# Reshaping a nanobody interface on a bacterial acylphosphatase

The target was a bacterial acylphosphatase, a small enzyme that hydrolyzes acyl phosphates. The site centered on a loop and the helix following it, bordered by a strand, a second loop and the end of the chain. The binder was a nanobody, numbered here sequentially along its chain, as is the target.

Target sequence: MTKHVNIILEGMVQGVFFRESTLDKARELSIAGFILNQPDGSVFIEAEGDESSVATFVDWCKQGPPQANVQKCTTTDAEIKGFSEFEIHSV

Starting nanobody: QVQLQESGGGLVEAGGSLRLSCLGSGLTGSIYAMGWFRQAPGKEREFVASISISDGSTNYADSVKGRFTISRDNAKNTVYLQMSSLKPEDTAVYYCAGDRPYYDTVWGQGTQVTVSS

Co-folded model of the target and the binder:
Amino acid sequence: MTKHVNIILEGMVQGVFFRESTLDKARELSIAGFILNQPDGSVFIEAEGDESSVATFVDWCKQGPPQANVQKCTTTDAEIKGFSEFEIHSV
Amino acid sequence: QVQLQESGGGLVEAGGSLRLSCLGSGLTGSIYAMGWFRQAPGKEREFVASISISDGSTNYADSVKGRFTISRDNAKNTVYLQMSSLKPEDTAVYYCAGDRPYYDTVWGQGTQVTVSS
């Protein structure tokens, strides 16, 4: 069953290779979607994939790469958009 | 403009050592962290090591912990990756990267490391 979640990460999440680490993790778990840095210092992600893979991916995002300090992770279910790959988007 | 240039790659026997260098030039003030990534033929790029510009804290992939050391020379605007106890599995193109929160990540062109058994 395919699931779509939107994820907002707050804390020390920019300048720590979060975007690149997330791309690597998404590819490992066969997650499609995108990640970007938001101007307010947060990270925004849309993630689509198998329901169990999406759950694993969200759990990983709560920790992030070793240099990150994720203080808040907000998830919202949303309609499937049909992404074919995971991309880093420009701000 | 920000540019990163790697050097120090080459051929080395298993168990050997290499030191990679990454020289930053241009407007490097936008970089908050420097790191090394690698990509073996037919595989996805993977994280190797990073160093924070603000406090010098370092992080490593599990596969290289205890064998690789990342360091930075602020005066020369250069980041190093000291690789020791090299294994054939470490064979890859190594890329230097700079995380810029307000811009796309900047990447070097890569340097080949080949570890022969």

On the target, Q14 to F17 formed the central loop and F18 to R27 lay in the helix, with N37 to P39, P66, Q67, S90 and V91 around them. The nanobody met this surface with all three CDR loops and part of its framework.

Every structure and outcome below was computed by a model, so the effects are plausible but unverified predictions. Each candidate carried one or more replacements in the nanobody and was compared with the reference, the best design up to that point.

## CDR1 and the surroundings of target F17

The first candidate carried G29S, at a CDR1 glycine with no lasting contact with the target. It outperformed the starting design in silico and became the reference. The serine made no steady contact either, so the interface did not explain the gain, although serine is less flexible than glycine and may have steadied the loop.

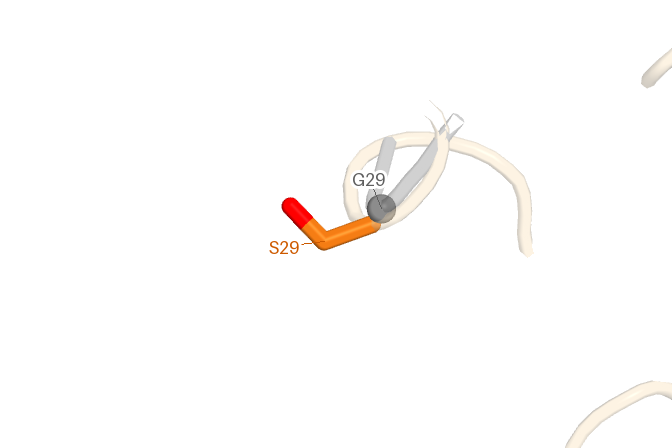
G29S with no target residue near enough to draw, in the close-up colors of gray for the old side chain, orange for the new and blue for the target. Here and below, any dashes link polar atoms that lie close in one sampled model; a bond that most other predictions lack is treated as absent in the text.

S57N/D99M altered CDR2 and CDR3 together. S57 had made a backbone hydrogen bond to target Q67. D99 had lain against the target's G15 and F17, hydrogen-bonded to their backbone and formed a salt bridge with R19, while sitting near the like-charged E20. By the model, this candidate was far less likely to bind, and it was discarded. No reliable pose emerged. Methionine cannot reproduce the polar bonds of aspartate, a plausible cause, but the effects of the two replacements could not be separated.

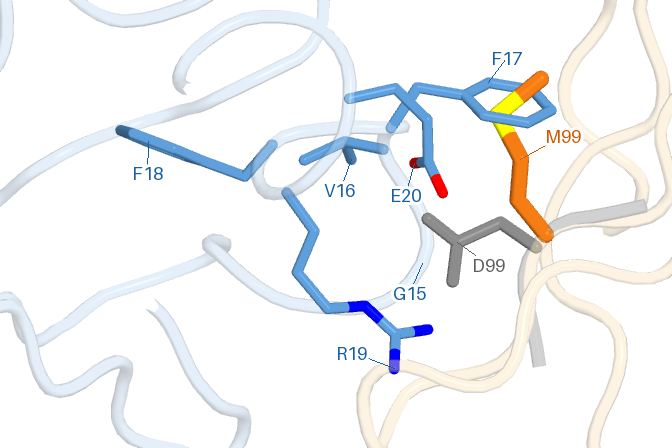
D99M laid onto the reference pose, with target residues G15 to E20.

G35L/G98V put side chains on two glycines, in CDR1 and CDR3, that had only grazed target F17. The candidate underperformed severely in silico and was dropped. The model could not place it with confidence. One or both glycines probably left room needed for the target's phenyl ring or for the nanobody's own packing.

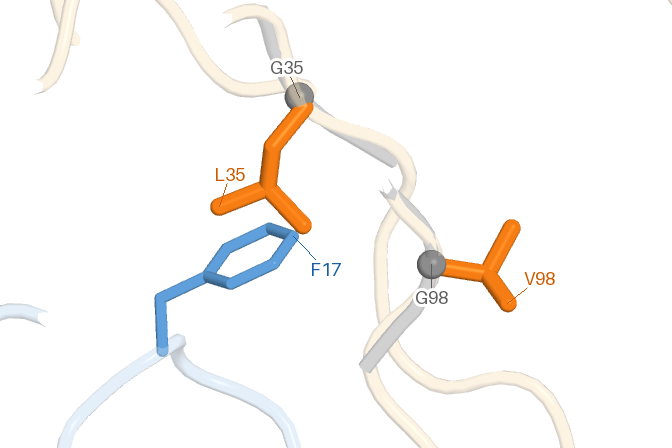
G35L/G98V laid onto the reference pose, beside target F17.

## CDR3 along the target's helix and tail, and CDR2 at Q67

D104F replaced a CDR3 aspartate that had rested against target S90 and hydrogen-bonded to it. The modelled interface deteriorated, so the aspartate stayed. Phenylalanine spread over the target's I88, H89 and S90 but lost the hydrogen bond, suggesting that a polar partner suited this end of the chain better than a broad hydrophobic one.

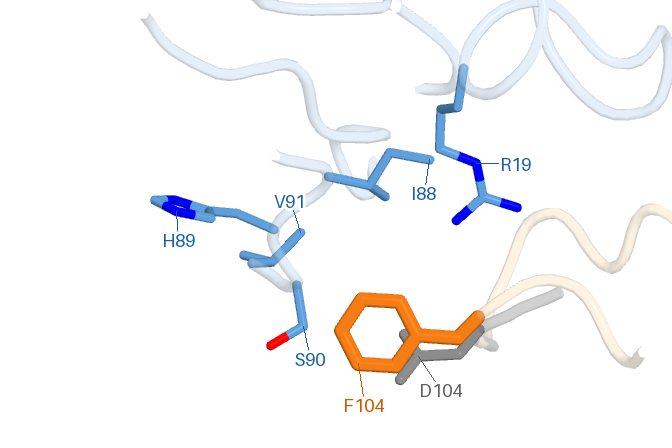
D104F with target R19 and I88 to V91.

In S50V/T105Y, the CDR2 serine had touched target F17 and hydrogen-bonded to Q67, while the CDR3 threonine had touched and hydrogen-bonded to target E20. The pair made binding much less likely, by the model, and was not kept. V50 still met the target's F17 and Q67, without the hydrogen bond. Y105 covered F17, R19 and E20 and bonded to the backbone of the latter two, while binder S52 picked up a bond to Q67. The added contacts evidently did not compensate, perhaps because the small hydroxyl side chains had fitted their polar partners more closely.

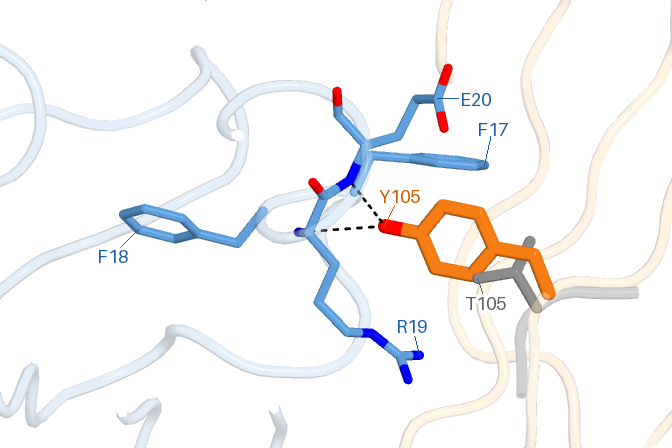
T105Y with target F17, F18, R19 and E20.

Y32L/S52I changed a CDR1 tyrosine that only brushed target G15 in the reference and a CDR2 serine that scarcely reached target Q67. The modelled interface improved, and this candidate became the reference. L32 settled against the target's G15, and I52 against V16 and Q67. Aliphatic side chains probably filled these loose margins better, though the share of each was unknown.

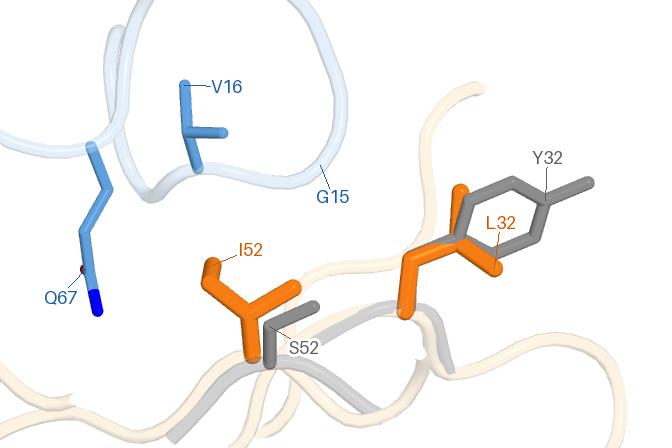
S52I and Y32L with target G15, V16 and Q67.

D99E lengthened by one carbon the CDR3 side chain that sat on the target's G15 and F17, bonded to the F17 backbone and paired with R19. Despite the conserved charge, the candidate fell far behind in silico and was rejected. Glutamate kept the salt bridge and bonded to the backbone from G15 to F17, but the pose shifted. In the framework, R45 gained salt bridges to target E20 and D24, while F37 lost target E20 and E44 lost target R27. The extra length apparently could be accommodated only by moving the nanobody, so reach mattered here as well as charge.

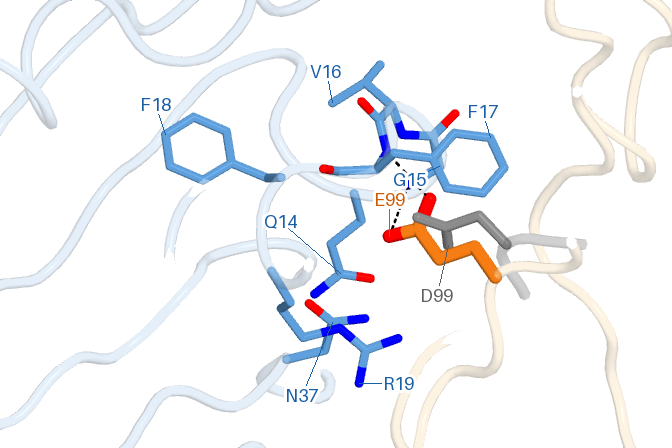
D99E with target Q14 to R19 and N37.

I52T/R100D replaced the CDR2 isoleucine lying on target V16 and Q67 and a CDR3 arginine with a backbone hydrogen bond to target R19. The modelled interface deteriorated sharply, and the reference stood. D100 preserved that bond, but T52 made no sustained contact. Binder F47 reached target P66, while the links from binder S57 to target Q67 and from binder E44 to target R27 disappeared. Lost hydrophobic packing at position 52 was a likely contributor, although the aspartate may also have played a part.

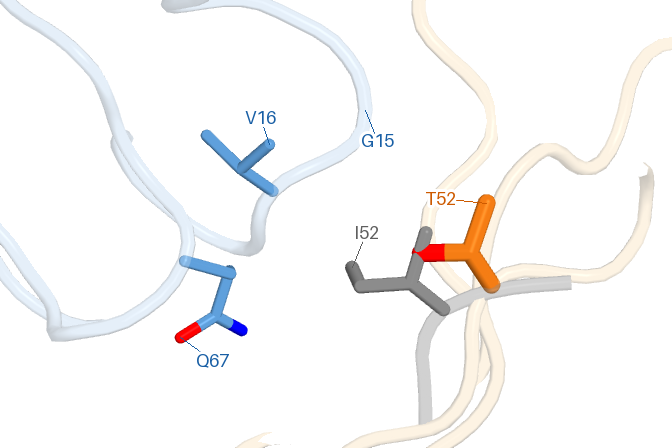
I52T with target G15, V16 and Q67.

N59E introduced a charge at a CDR2 position that leaned on target P66 and Q67. Binding was about equally likely, by the model, and asparagine was retained. Glutamate touched the same residues, and binder T105 gained contact with target F17. With no salt bridge formed, the charge seemed to add little.

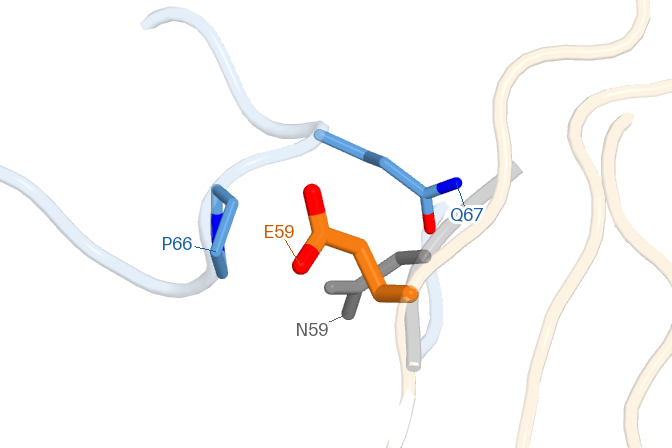
N59E with target P66 and Q67.

D99V/D104G removed two CDR3 carboxylates, the first engaged with the target's central loop and R19, the second with S90. This candidate underperformed heavily in silico and was set aside. It yielded no dependable pose. Neither new residue could offer side-chain hydrogen bonds, and the result fitted the earlier signs that both aspartates were useful.

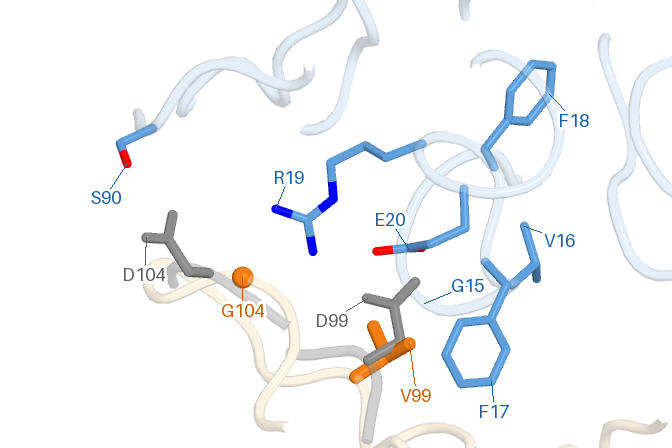
D99V/D104G laid onto the reference pose, with target G15 to E20 and S90.

R100E reversed the charge of the CDR3 residue that had a backbone hydrogen bond to target R19. The modelled interface was essentially as good as before, and the reference was unchanged. E100 lost the bond and only skimmed the target's G15 and N37, while binder T105 again reached target F17. Positive charge thus appeared dispensable here, which cast more suspicion on I52T in the earlier pair.

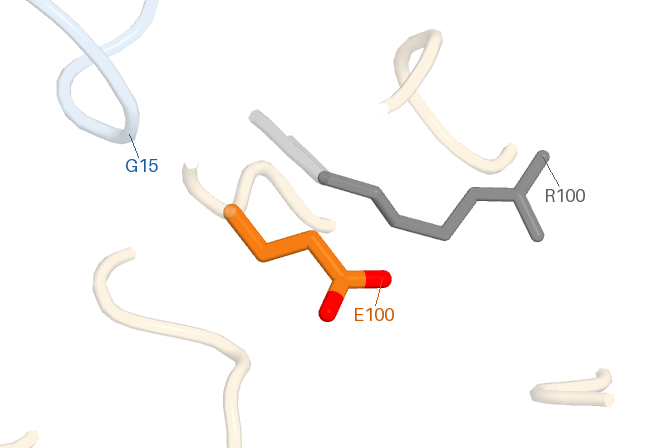
R100E beside target G15.

I51Y/S57G changed two CDR2 residues near target Q67: the isoleucine had hardly touched it, and the serine had made a backbone hydrogen bond to it. By the model, the candidate was less likely to bind, and it went no further. Neither new residue held a contact with the target. A more flexible glycine or a bulkier tyrosine may have disturbed the loop's shape.

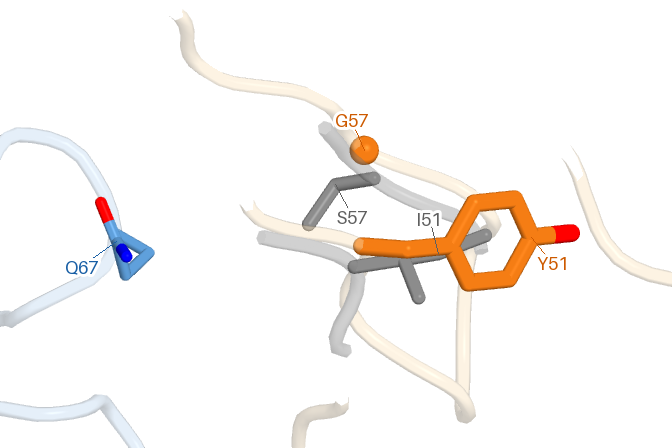
S57G and I51Y near target Q67.

## The target's G15 loop, N37 edge and Q67 flank

A33T/P101N replaced a CDR1 alanine resting on target F17 and a CDR3 proline that touched target Q14 and made a backbone hydrogen bond to N37. The candidate outperformed the reference in silico and took its place. T33 kept the F17 contact and added a hydrogen bond to the target's G15 backbone. N101 made only glancing contact with Q14 and G15, but its neighbor Y102 now lay against target N37 and made a backbone bond to it, and binder T105 reached F17. The new hydroxyl, a CDR3 freed from proline's constraint, or both could have accounted for the gain.

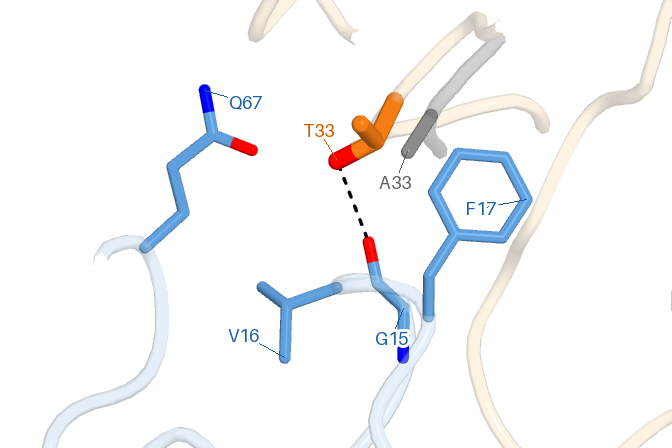
A33T with target G15, V16, F17 and Q67.

L32Q/N59I made the CDR1 residue on target G15 polar and the CDR2 residue on target P66 and Q67 hydrophobic. The modelled interface deteriorated greatly, and neither replacement was adopted. Q32 drew away from G15, and I59 kept only Q67. Binder R45 gained a salt bridge to target D24, but the framework lost its contacts from F37 to target E20 and from E44 to target R27. Poorer packing at either position may have unsettled the wider fit.

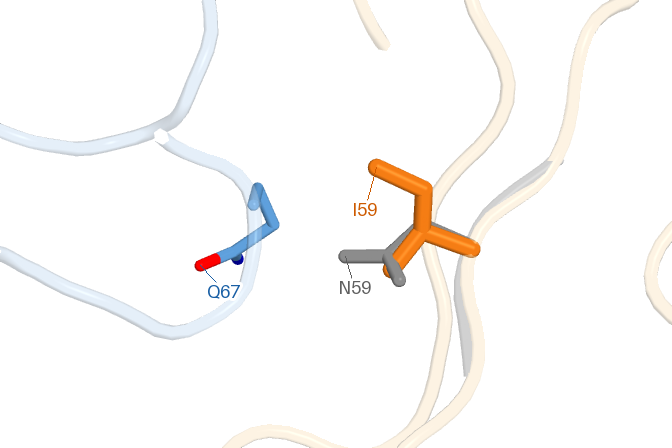
N59I and target Q67, with the reference binder laid onto the new pose.

L32F/Y102D enlarged the leucine on target G15 and replaced a well-connected CDR3 tyrosine. Y102 had made backbone hydrogen bonds with the target's Q14 and N37 and lain across N37, Q38, P39 and V91. Binding became far less likely, by the model, so the reference held. F32 still covered G15, whereas D102 had no stable contact. The loss of the broad aromatic surface was the more evident explanation, though it was not tested alone.

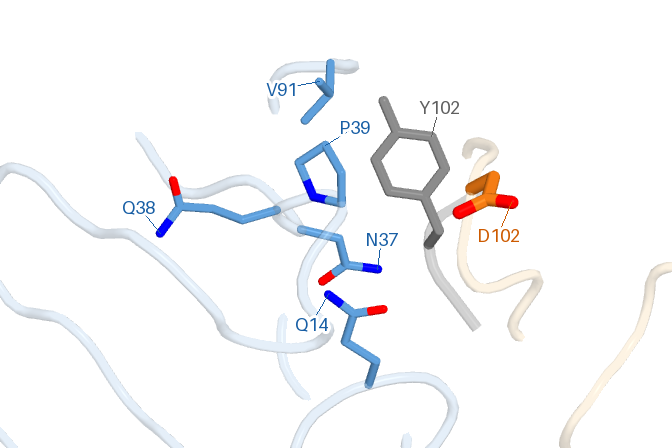
Y102D with target Q14, N37, Q38, P39 and V91.

S57H/Y102I exchanged the same tyrosine, together with the CDR2 serine that had a backbone bond to target Q67. In silico, the candidate underperformed by a wide margin and was abandoned. H57 lost hold of the target, and I102 touched only target N37 and V91. Binder N101 gained backbone bonds to target R19 and N37, but binder D99 lost its bond to V16, and D104 loosened from S90 and V91. Hydrophobicity alone seemed a poor substitute for the ring's reach, although histidine may have shared the blame.

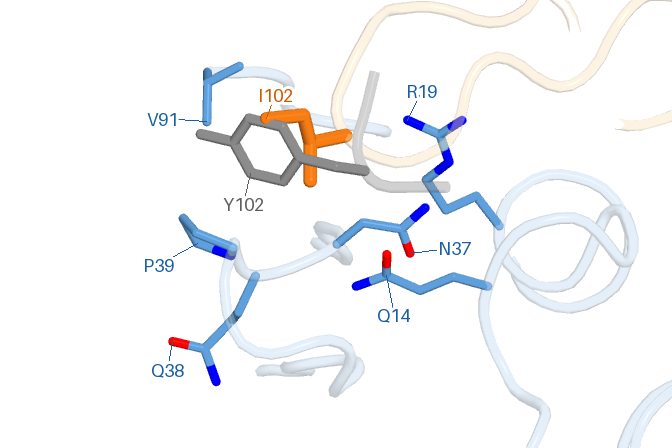
Y102I with target Q14, R19, N37, Q38, P39 and V91.

S57V changed that CDR2 serine, with its backbone bond to target Q67, on its own. The candidate performed on a par with the reference in silico, and serine stayed. Valine preserved the bond, suggesting that the hydroxyl was unnecessary so long as the backbone remained in place.

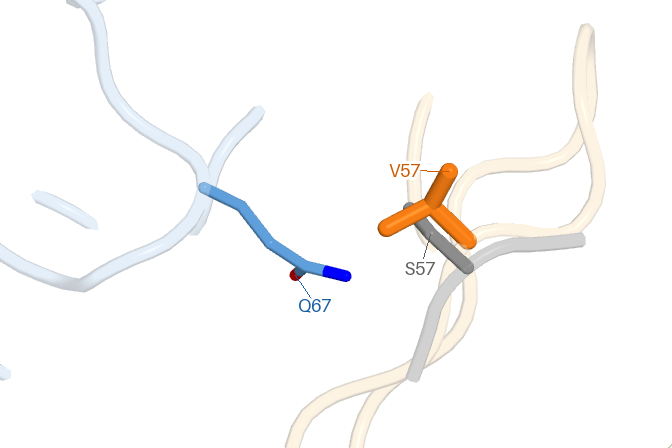
S57V beside target Q67.

L32M/I51T replaced the CDR1 leucine on target G15 and the CDR2 isoleucine at the fringe of target Q67. The modelled interface neither improved nor deteriorated appreciably, and the pair was not carried forward. M32 covered G15 as leucine had, and T51 remained marginal. Methionine appeared to supply a comparable nonpolar surface.

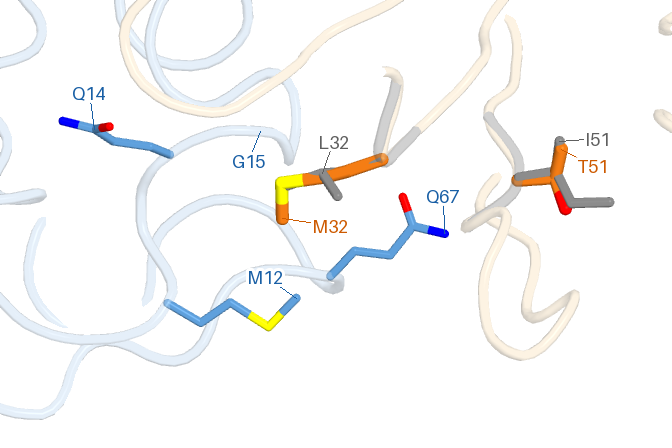
L32M/I51T with target M12, Q14, G15 and Q67.

D99S/Y103G shortened two CDR3 residues. D99 had touched the target's G15 and F17, bonded to the V16 and F17 backbone and paired with R19, to which Y103 had made a backbone bond. The candidate was much less likely to bind, by the model, and was turned down. S99 kept the loop contacts but lacked the salt bridge, and G103 kept its backbone bond. Binder Y102 also lost its bond to target N37, and binder T105 its contact with F17. The missing charge, a more flexible CDR3 or both probably lay behind the decline.

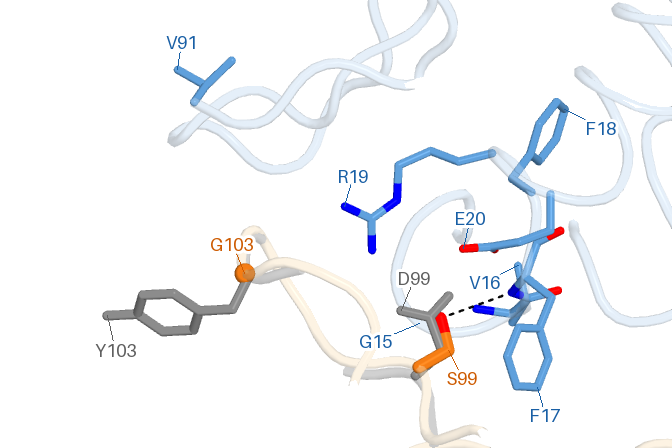
D99S/Y103G with target G15 to E20 and V91.

## What this target wanted from a binder

The best design overall carried G29S/Y32L/A33T/S52I/P101N. It far outperformed the starting nanobody in silico, and its interface was predicted with confidence.

Final nanobody: QVQLQESGGGLVEAGGSLRLSCLGSGLTSSILTMGWFRQAPGKEREFVASIIISDGSTNYADSVKGRFTISRDNAKNTVYLQMSSLKPEDTAVYYCAGDRNYYDTVWGQGTQVTVSS

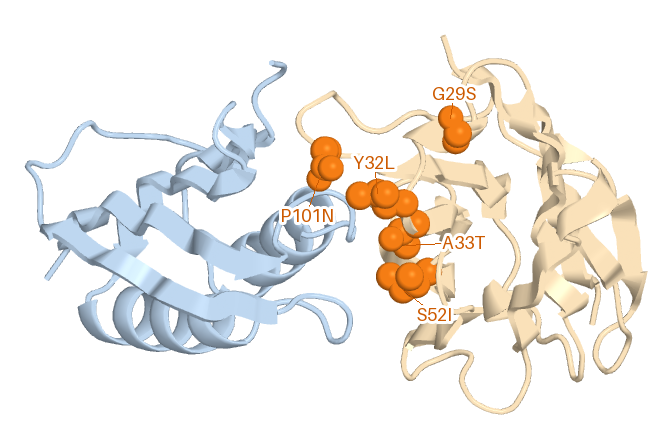
The final complex, with the target in pale blue, the binder in pale orange and the side chains that differ from the start as orange spheres.

The predictions favored a close fit around target F17, supplied by binder T33, F37, S50, A97, D99 and T105, with the nearby glycines 35 and 98 left in place. They favored aspartate at binder position 99, which could bond to the target's loop backbone and pair with R19. Every candidate that changed it fared far worse, including the one with glutamate alone.

Around this center, the model preferred leucine or methionine at binder position 32 against target G15, isoleucine at 52 beside target Q67, and tyrosine at 102 across the target's N37 to P39 and V91. Small polar side chains suited binder positions 33, 50, 104 and 105, facing the target's G15 backbone, Q67, S90 and E20 respectively. Much of this evidence came from paired replacements. S29 also helped, without a steady target contact, and N101 accompanied the closer fit of Y102.

Binder positions 57, 59 and 100 tolerated valine, glutamate and glutamate respectively, with no predicted gain. The predictions argued against crowding target F17, trading fitted hydrogen bonds for bulk, and giving up the ring at binder position 102. They also disfavored losing the salt bridge from binder E44 to target R27, which vanished in several of the poorest candidates.